# Step by Step Through a Nanobody Interface on a NifU C-Terminal Domain

The target is the C-terminal domain of a bacterial NifU protein, from a family that helps assemble iron-sulfur clusters. The binder is a nanobody, a single antibody domain that reaches its target mainly through three loops, CDR1, CDR2 and CDR3.

Target sequence: MELNQKVKKIIDGVRPAVQADGGDVELVDVNAQTGVVTVRLHGACVGCALADITVHAGLEQRLRKSIPEITAVKVTA

Starting binder sequence: QVQLQESGGGLVQPGGSLRLSCAASGSDSDLIVMGWYRQAPGKQRELVAAILDNGRTYYADSVKGRFTISRDNAKNTVYLQMNSLKPEDTAVYYCTAADFEYLKHYWGQGTQVTVSS

Here is the predicted structure of the unmutated complex.
Amino acid sequence: MELNQKVKKIIDGVRPAVQADGGDVELVDVNAQTGVVTVRLHGACVGCALADITVHAGLEQRLRKSIPEITAVKVTA
Amino acid sequence: QVQLQESGGGLVQPGGSLRLSCAASGSDSDLIVMGWYRQAPGKQRELVAAILDNGRTYYADSVKGRFTISRDNAKNTVYLQMNSLKPEDTAVYYCTAADFEYLKHYWGQGTQVTVSS
Repeated sequence: MELNQKVKKIIDGVRPAVQADGGDVELVDVNAQTGVVTVRLHGACVGCALADITVHAGLEQRLRKSIPEITAVKVTA
Repeated sequence: QVQLQESGGGLVQPGGSLRLSCAASGSDSDLIVMGWYRQAPGKQRELVAAILDNGRTYYADSVKGRFTISRDNAKNTVYLQMNSLKPEDTAVYYCTAADFEYLKHYWGQGTQVTVSS
């Protein structure tokens, strides 16, 4: 399974929890050279400090635990 | 079901200190984040500080240098050390946490902090 597909599968796994809070998560980019995954947050909690922290940390820990090539998650506007 | 119990609020003079504690119970789930919000009368709730299970911290600009968040993962307890308190710190302080498995947020009932002469 390609790196992008592995990352997308994990992100899709957290989307129901984010959607229950009125938001969503979009996969923007997977940089195979750096291992950096870029996502965009959508919805009613955009700019909500705690929700952003929780989703960012939750995705980063899941991705790094499951995919050795991943080094970080970055949130873009 | 995670239950959060705050303690340590009260009345203090300007320049004083308080330490808030919040213990989580009722679940074996890992808590990826614990933190504190506050709400003053007539104002919107604002994040004061948060701490991840790996020790990374976040602070509101208004409390940086004065407040310190910490946690004891063995006790599932988060602390907020509040120094150099000002009247504008007066608010109800709410403990919050989120589990790792579902990213679900939990809230305490709040503890009053009043900074007044």

Residues are numbered sequentially along each chain. The structures and the binding outcomes here all come from computation; none was measured in a laboratory.

The site lies on target helices, with Val14 to Asp21 on one side and Ala49 to Arg62 on the other. In the starting model, binder Ile32 and Val33 (CDR1) touch Ala57, Gln61 and Leu50 of the target. In CDR2, Leu52 meets Ala57, Asp53 hydrogen-bonds to Gln61, and Tyr58 covers Ile53. In CDR3, Phe100 and Glu101 use their backbones to hydrogen-bond to Arg62, while Leu103 and His105 reach Thr54. Framework residues Tyr37, Leu47 and Trp107 touch Ala49 and Leu50.

Each step below tests one or more mutations on the running best, the strongest predicted design up to that point.

## Step 1: L52V/F100Y

The mutations were L52V in CDR2 and F100Y in CDR3. Together they were predicted to leave the binder's hold on the target tighter than in the starting design, so both were carried forward. Val52 still rested on target Ala57, with a smaller side chain. Tyr100 kept Phe100's contact with Arg62 and its backbone hydrogen bond there. Nearby, binder Val33 moved from Leu50 to Ile53 and Thr54. Tyrosine adds a polar hydroxyl to an aromatic ring, which may suit the mostly polar surroundings of Arg62, but the pair was tested together and neither mutation can claim the gain.

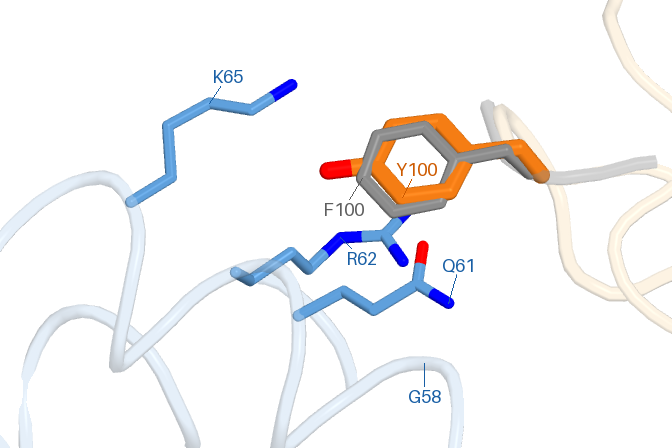
Close-up of F100Y near target residues Gly58, Gln61, Arg62 and Lys65, with the old side chain in gray, the new one in orange and the target in blue. Here and below, any dashes link polar atoms that lie close in one sampled model; a bond that most other predictions lack is treated as absent in the text.

## Step 2: L103N

This single mutation, L103N, sat in CDR3. The running best was predicted to remain much the better binder of the target, and Leu103 was kept. Leu103 had rested on target Thr54; Asn103 made no lasting contact. The hydrogen bonds from binder Asp53 to Gln61, from the Glu101 backbone to Arg62 and from His105 to Thr54 also disappeared. Asparagine is polar and offers less greasy surface than leucine, which probably weakened the packing here.

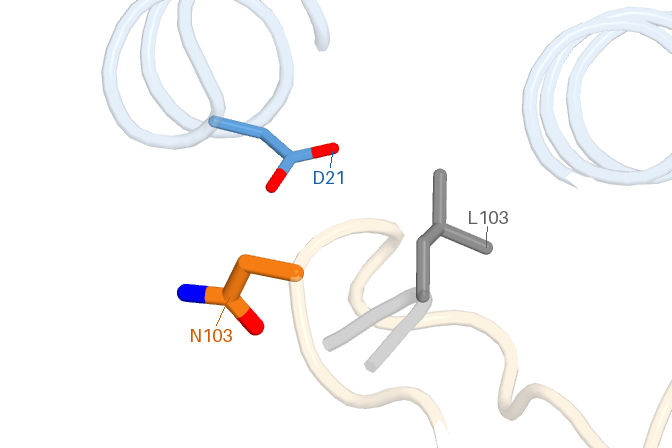
Close-up of L103N, with the old binder laid onto the new pose and target residue Asp21 drawn.

## Step 3: I32T

The mutation was I32T, in CDR1. All told, the variant was predicted to bind the target far more weakly, and Ile32 stayed. Ile32 had covered target Ala57 and Gln61. With Thr32, the model could not settle on a reliable placement of the binder, so no new contacts can be read. Threonine is smaller and more polar than isoleucine, and the likely cost is lost greasy contact beside Ala57.

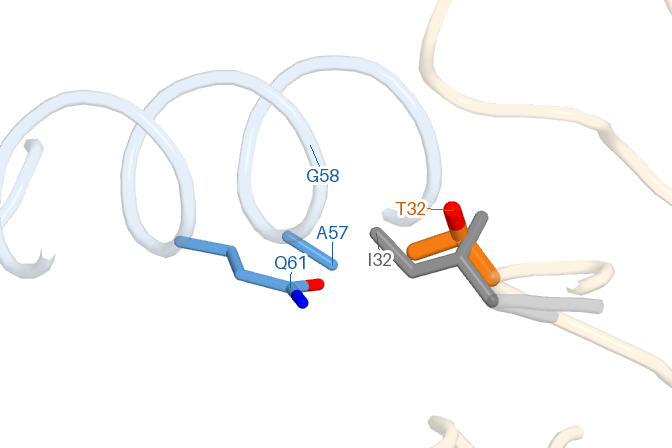
Close-up of I32T near target residues Ala57, Gly58 and Gln61.

## Step 4: V52I/Y100F

The mutations were V52I in CDR2 and Y100F in CDR3, the second restoring the starting residue. The predicted hold on the target was looser than in the running best, and neither was kept. Ile52 still touched Ala57, as Val52 had. Phe100 still touched Arg62 and kept the backbone hydrogen bond. The listed contacts were unchanged, so they do not explain the decline. Losing the tyrosine hydroxyl is one possible cause, the bulkier Ile52 another, and this step cannot separate them.

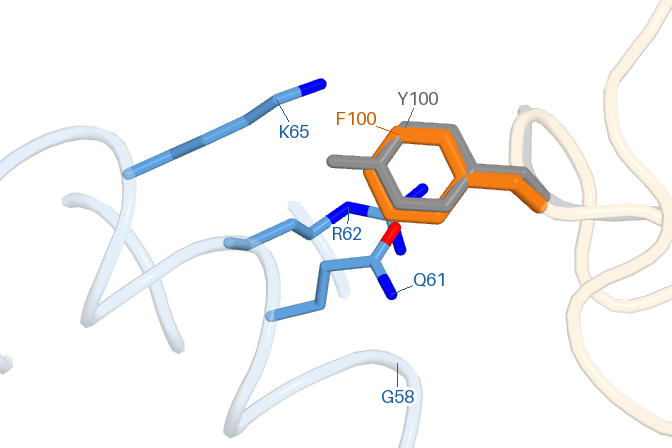
Close-up of Y100F near target residues Gly58, Gln61, Arg62 and Lys65.

## Step 5: I32P/Y100F/K104R

Three mutations came together: I32P in CDR1, with Y100F and K104R in CDR3. The running best was predicted to be the better binder by a wide margin, and all three were dropped. Before the change, Ile32 covered Ala57 and Gln61, Tyr100 held Arg62, and Lys104 had no lasting contact with the target. Afterwards the binder had no dependable placement, so the new contacts are unknown. Proline restricts the backbone and may have disturbed the CDR1 loop, though the three effects cannot be told apart.

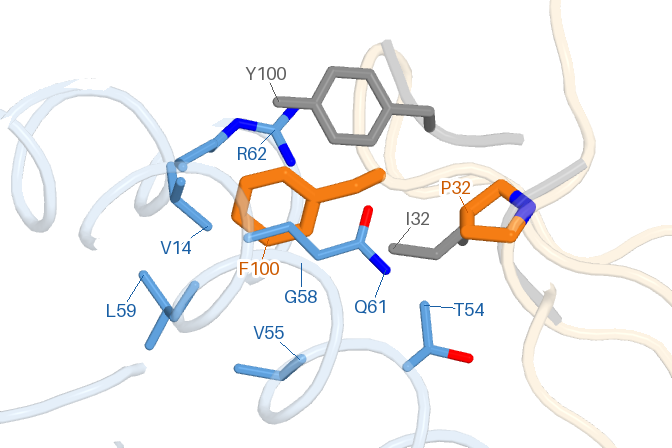
Close-up of Y100F and I32P, with the variant laid onto the earlier design's pose and target residues Val14, Thr54, Val55, Gly58, Leu59, Gln61 and Arg62 drawn.

## Step 6: V33T/D53E/L103M

The mutations were V33T in CDR1, D53E in CDR2 and L103M in CDR3. The combined variant was predicted to bind the target far more weakly, and none was kept. Val33 had touched Ile53 and Thr54; Thr33 instead formed a hydrogen bond with Thr54. Asp53 had a hydrogen bond to Gln61, which the longer Glu53 lost. Met103 left Thr54 for Val14 and Val55, and binder Tyr100 gained contact with Gln61. The missing bond at position 53 may have contributed, but the blame cannot be divided.

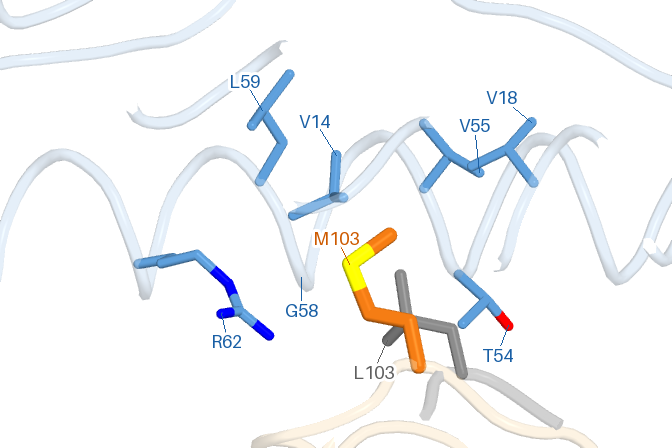
Close-up of L103M near target residues Val14, Val18, Thr54, Val55, Gly58, Leu59 and Arg62.

## Step 7: D53N

This was a single mutation, D53N, in CDR2. It was predicted to leave the binder's hold on the target tighter than before, and Asn53 joined the running best. Asp53 had hydrogen-bonded to target Gln61, and Asn53 did the same. The two side chains are nearly the same size, but asparagine carries no charge. A plausible reading is that a neutral partner suits the neutral Gln61 better than an acid does.

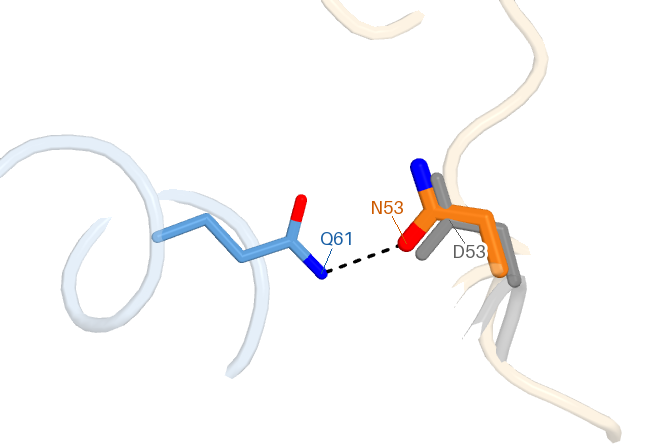
Close-up of D53N near target residue Gln61.

## Step 8: L103F

The mutation was L103F, in CDR3. The running best was predicted to be matched, not outperformed, as a binder of the target, so Leu103 stayed in place. Leu103 had touched only Thr54, whereas Phe103 spread over Val18, Thr54, Val55, Gly58 and Arg62. The side chain of binder Tyr37 also gained a hydrogen bond to the backbone of Leu50, while Trp107 lost its contact with Leu50. The broader contact did not bring a predicted gain, and the contacts do not show why.

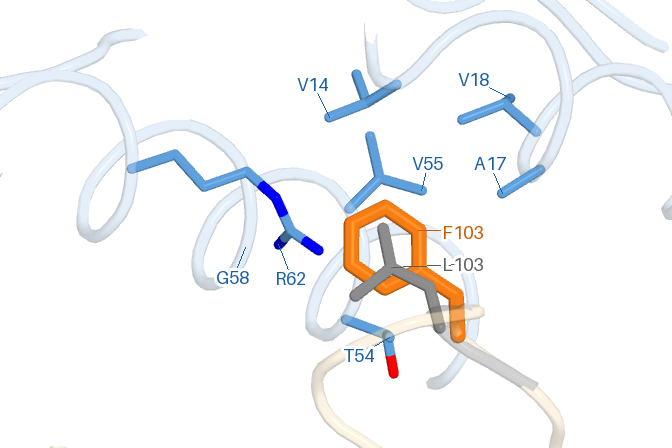
Close-up of L103F near target residues Val14, Ala17, Val18, Thr54, Val55, Gly58 and Arg62.

## Step 9: N54Y/E101A

The mutations were N54Y in CDR2 and E101A in CDR3. All told, the variant was predicted to bind the target more weakly, and both were set aside. Asn54 had only grazed target Gln61, while Tyr54 made fuller contact with it. Ala101 kept the hydrogen bond to Arg62, as expected for a bond made by the backbone. Binder Arg56 even gained a salt bridge with target Glu60. The contacts therefore leave the decline unexplained.

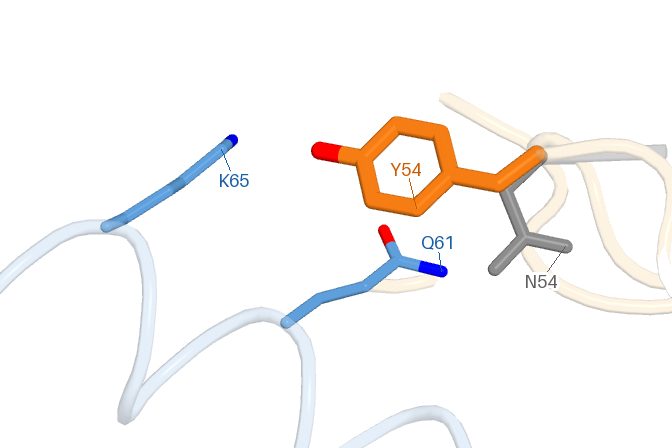
Close-up of N54Y near target residues Gln61 and Lys65.

## Step 10: I32L/L103V

The mutations were I32L in CDR1 and L103V in CDR3. The hold on the target was predicted to be far looser than in the running best, which kept Ile32 and Leu103. Ile32 had covered Ala57 and Gln61; Leu32 covered Thr54 and Ala57. Val103 stayed on Thr54, as Leu103 had. His105 added Ala51, and Trp107 lost Leu50. Valine's shorter side chain may fill the space near Thr54 less well, but the pairing prevents a firm verdict on either mutation.

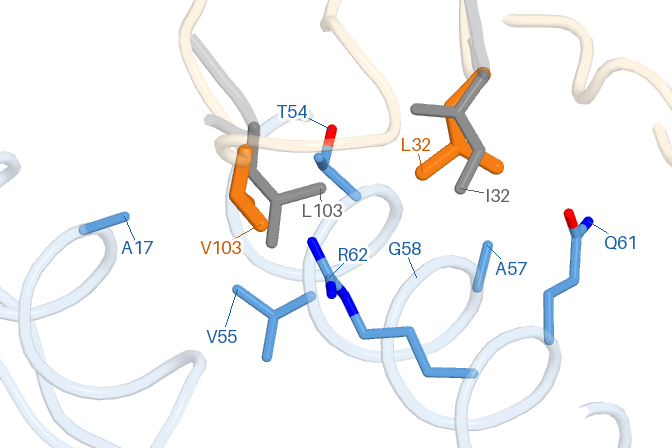
Close-up of I32L and L103V near target residues Ala17, Thr54, Val55, Ala57, Gly58, Gln61 and Arg62.

## Step 11: N53D/Y58I/E101I

The mutations were N53D and Y58I in CDR2, and E101I in CDR3. The running best was predicted to be much the better binder, and it was left unchanged. Asn53 had hydrogen-bonded to Gln61; Asp53 merely grazed it. Ile58 still touched Ile53, as Tyr58 had, and Ile101 kept the backbone bond to Arg62. Tyr100 gained Gln61 and His105 gained Ala51, while Leu47 lost Ala49 and Trp107 lost Leu50. The weakened contact at position 53 fits the decline, but its share is unknown.

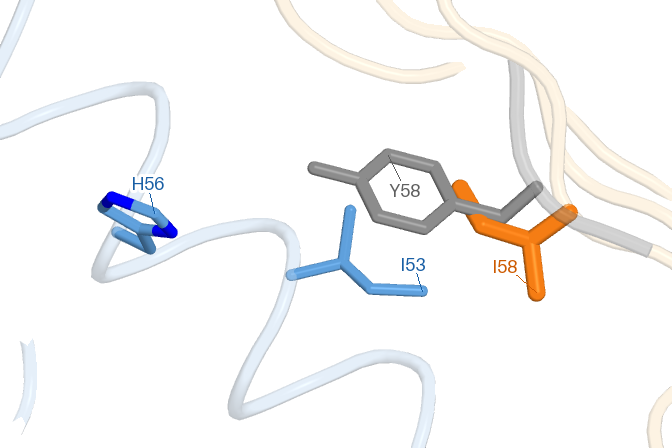
Close-up of Y58I near target residues Ile53 and His56.

## Step 12: I32E

The mutation was I32E, in CDR1. The variant was predicted to bind the target far more weakly, and Ile32 was retained. Ile32 had rested on Ala57 and Gln61; with Glu32, the binder's position could not be modelled with confidence. Glutamate brings a negative charge to a spot that had held a greasy side chain, and burying that charge against Ala57 would probably be costly.

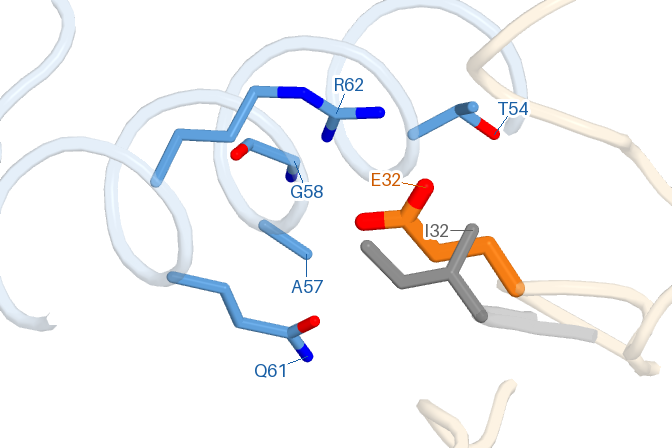
Close-up of I32E near target residues Thr54, Ala57, Gly58, Gln61 and Arg62.

## Step 13: D99E

The mutation was D99E, in CDR3. It was predicted to leave the binder's hold on the target as it was, and Asp99 remained. Neither Asp99 nor Glu99 had a lasting contact with the target, and both carry a negative charge. Trp107 lost its contact with Leu50, without a visible effect on the prediction. Little change is unsurprising where a residue stands clear of the target and its charge is preserved.

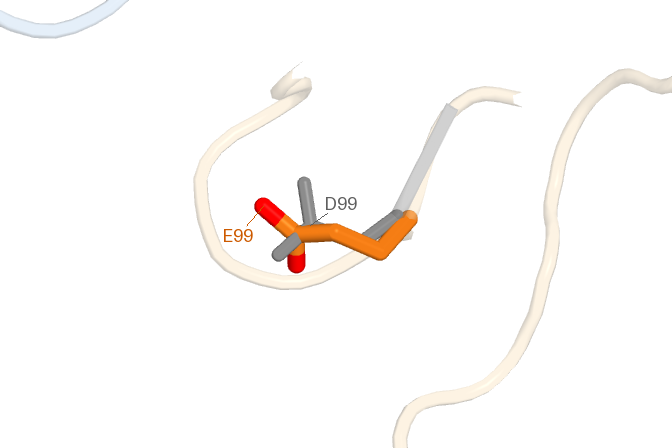
Close-up of D99E, where no target residue is close enough to be drawn.

## Step 14: L103I/H105Y

The mutations were L103I and H105Y, both in CDR3. The running best was predicted to be the better binder by a large margin, and both were rejected. Leu103 had touched Thr54; Ile103 touched Ala17 and Asp21 instead. Tyr105 covered Leu50, Ala51 and Thr54 but lost His105's hydrogen bond to Thr54. Tyr100 and Glu101 both lost their hold on Arg62. New contacts appeared too: Val33 on Leu50, Tyr37 to the Leu50 backbone, and Arg56 with Glu60. The lost grip on Arg62 may have outweighed them.

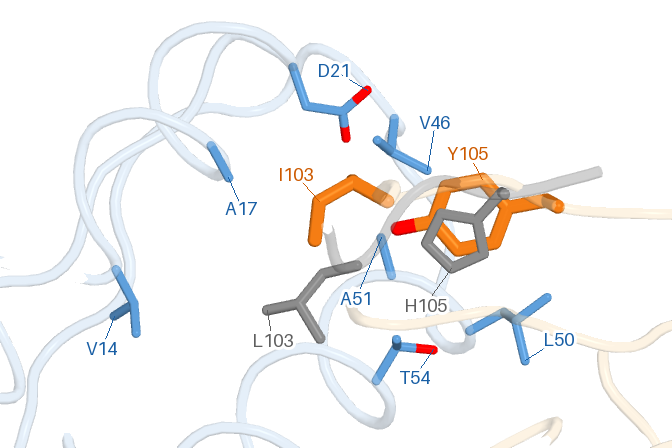
Close-up of H105Y and L103I near target residues Val14, Ala17, Asp21, Val46, Leu50, Ala51 and Thr54.

## Step 15: I32L/A50L/L103F

The mutations were I32L in CDR1, A50L in CDR2 and L103F in CDR3. The variant was predicted to bind the target more strongly, and all three were carried forward. Leu32 covered Thr54, Ala57 and Gly58. Ala50 had barely reached Ile53, but Leu50 rested on target Ala49 and Leu50. Phe103 spread from Thr54 to Val14, Val18, Val55, Gly58 and Arg62. His105 gained Ala51 but lost Thr54. The added greasy surface probably helped. L103F had made no difference alone, so the gain came from the other mutations or from the combination.

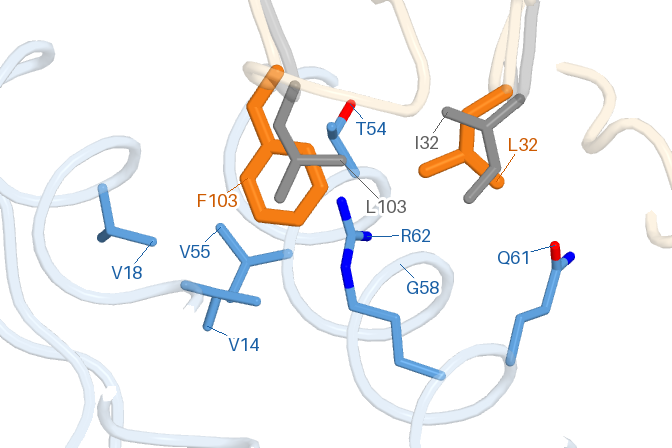
Close-up of L103F and I32L near target residues Val14, Val18, Thr54, Val55, Gly58, Gln61 and Arg62.

## Step 16: L50W/Y100E/H105L

The mutations were L50W in CDR2, with Y100E and H105L in CDR3. The predicted hold on the target was far looser than in the running best, and none was adopted. Leu50 had covered target Ala49 and Leu50, Tyr100 had held Arg62, and His105 had touched Leu50 and Ala51. The altered binder had no trustworthy placement, so its contacts cannot be compared. Tryptophan is much larger than leucine and may have crowded the site, but the other two changes are equally open to suspicion.

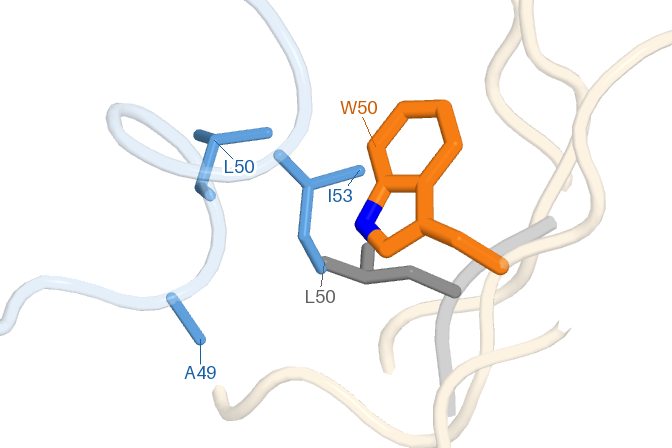
Close-up of L50W near target residues Ala49, Leu50 and Ile53.

## Step 17: V33L/Y58R

The mutations were V33L in CDR1 and Y58R in CDR2. The running best was predicted to be far the better binder of the target, and it kept Val33 and Tyr58. Val33 had touched Leu50 and Thr54; Leu33 touched Ile53 and Thr54. Arg58 stayed against Ile53, where Tyr58 had been. Binder Leu50 moved from Ala49 to Ile53, and His105 regained Thr54. A charged arginine is probably a poorer match than tyrosine for greasy Ile53, though V33L may share the blame.

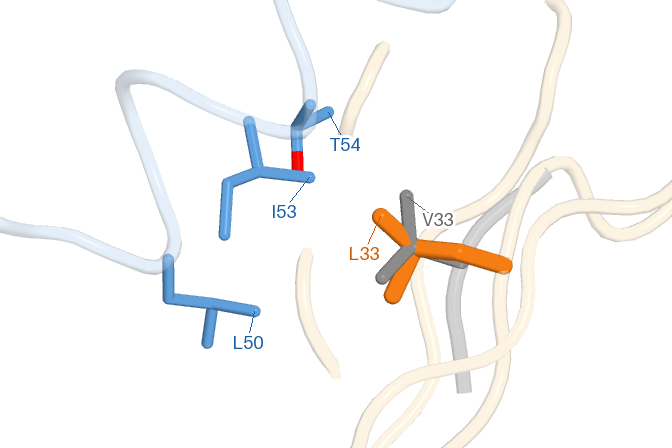
Close-up of V33L near target residues Leu50, Ile53 and Thr54.

## The overall best

The best design was the one reached at step 15. It carries I32L, A50L, L52V, D53N, F100Y and L103F, and was predicted to bind far more strongly than the starting nanobody.

Final binder sequence: QVQLQESGGGLVQPGGSLRLSCAASGSDSDLLVMGWYRQAPGKQRELVALIVNNGRTYYADSVKGRFTISRDNAKNTVYLQMNSLKPEDTAVYYCTAADYEYFKHYWGQGTQVTVSS

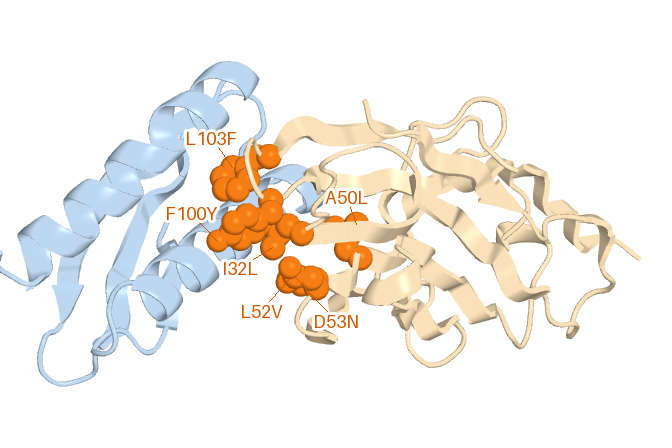
The whole final complex, with the target in pale blue, the binder in pale orange and the side chains that differ from the start as orange spheres.

## What this target wants from a binder

The predictions favor a greasy core ringed by a few polar contacts. Position 32 needs an aliphatic side chain over Ala57: threonine and glutamate each failed alone, and proline failed in company. Leucine appeared in both a failed and a successful combination, so its advantage over isoleucine is unsettled. Position 103 also favors a greasy residue. Asparagine failed there alone, phenylalanine matched leucine, and valine, isoleucine and methionine appeared only in weaker combinations.

At position 53, the predictions favor neutral asparagine, which keeps the hydrogen bond to Gln61; this was tested alone. Leucine at 50 and tyrosine at 100 belong to the best design, but their separate worth was never isolated. Valine at 33, tyrosine at 58 and histidine at 105 are the cautious choices, since every replacement tried there came within a weaker combination.

What to avoid is clearest at position 32: polar or charged side chains against the greasy helix surface. Contact lists also need care, because wider contact at 103 brought no gain by itself, and some variants weakened with their listed contacts intact.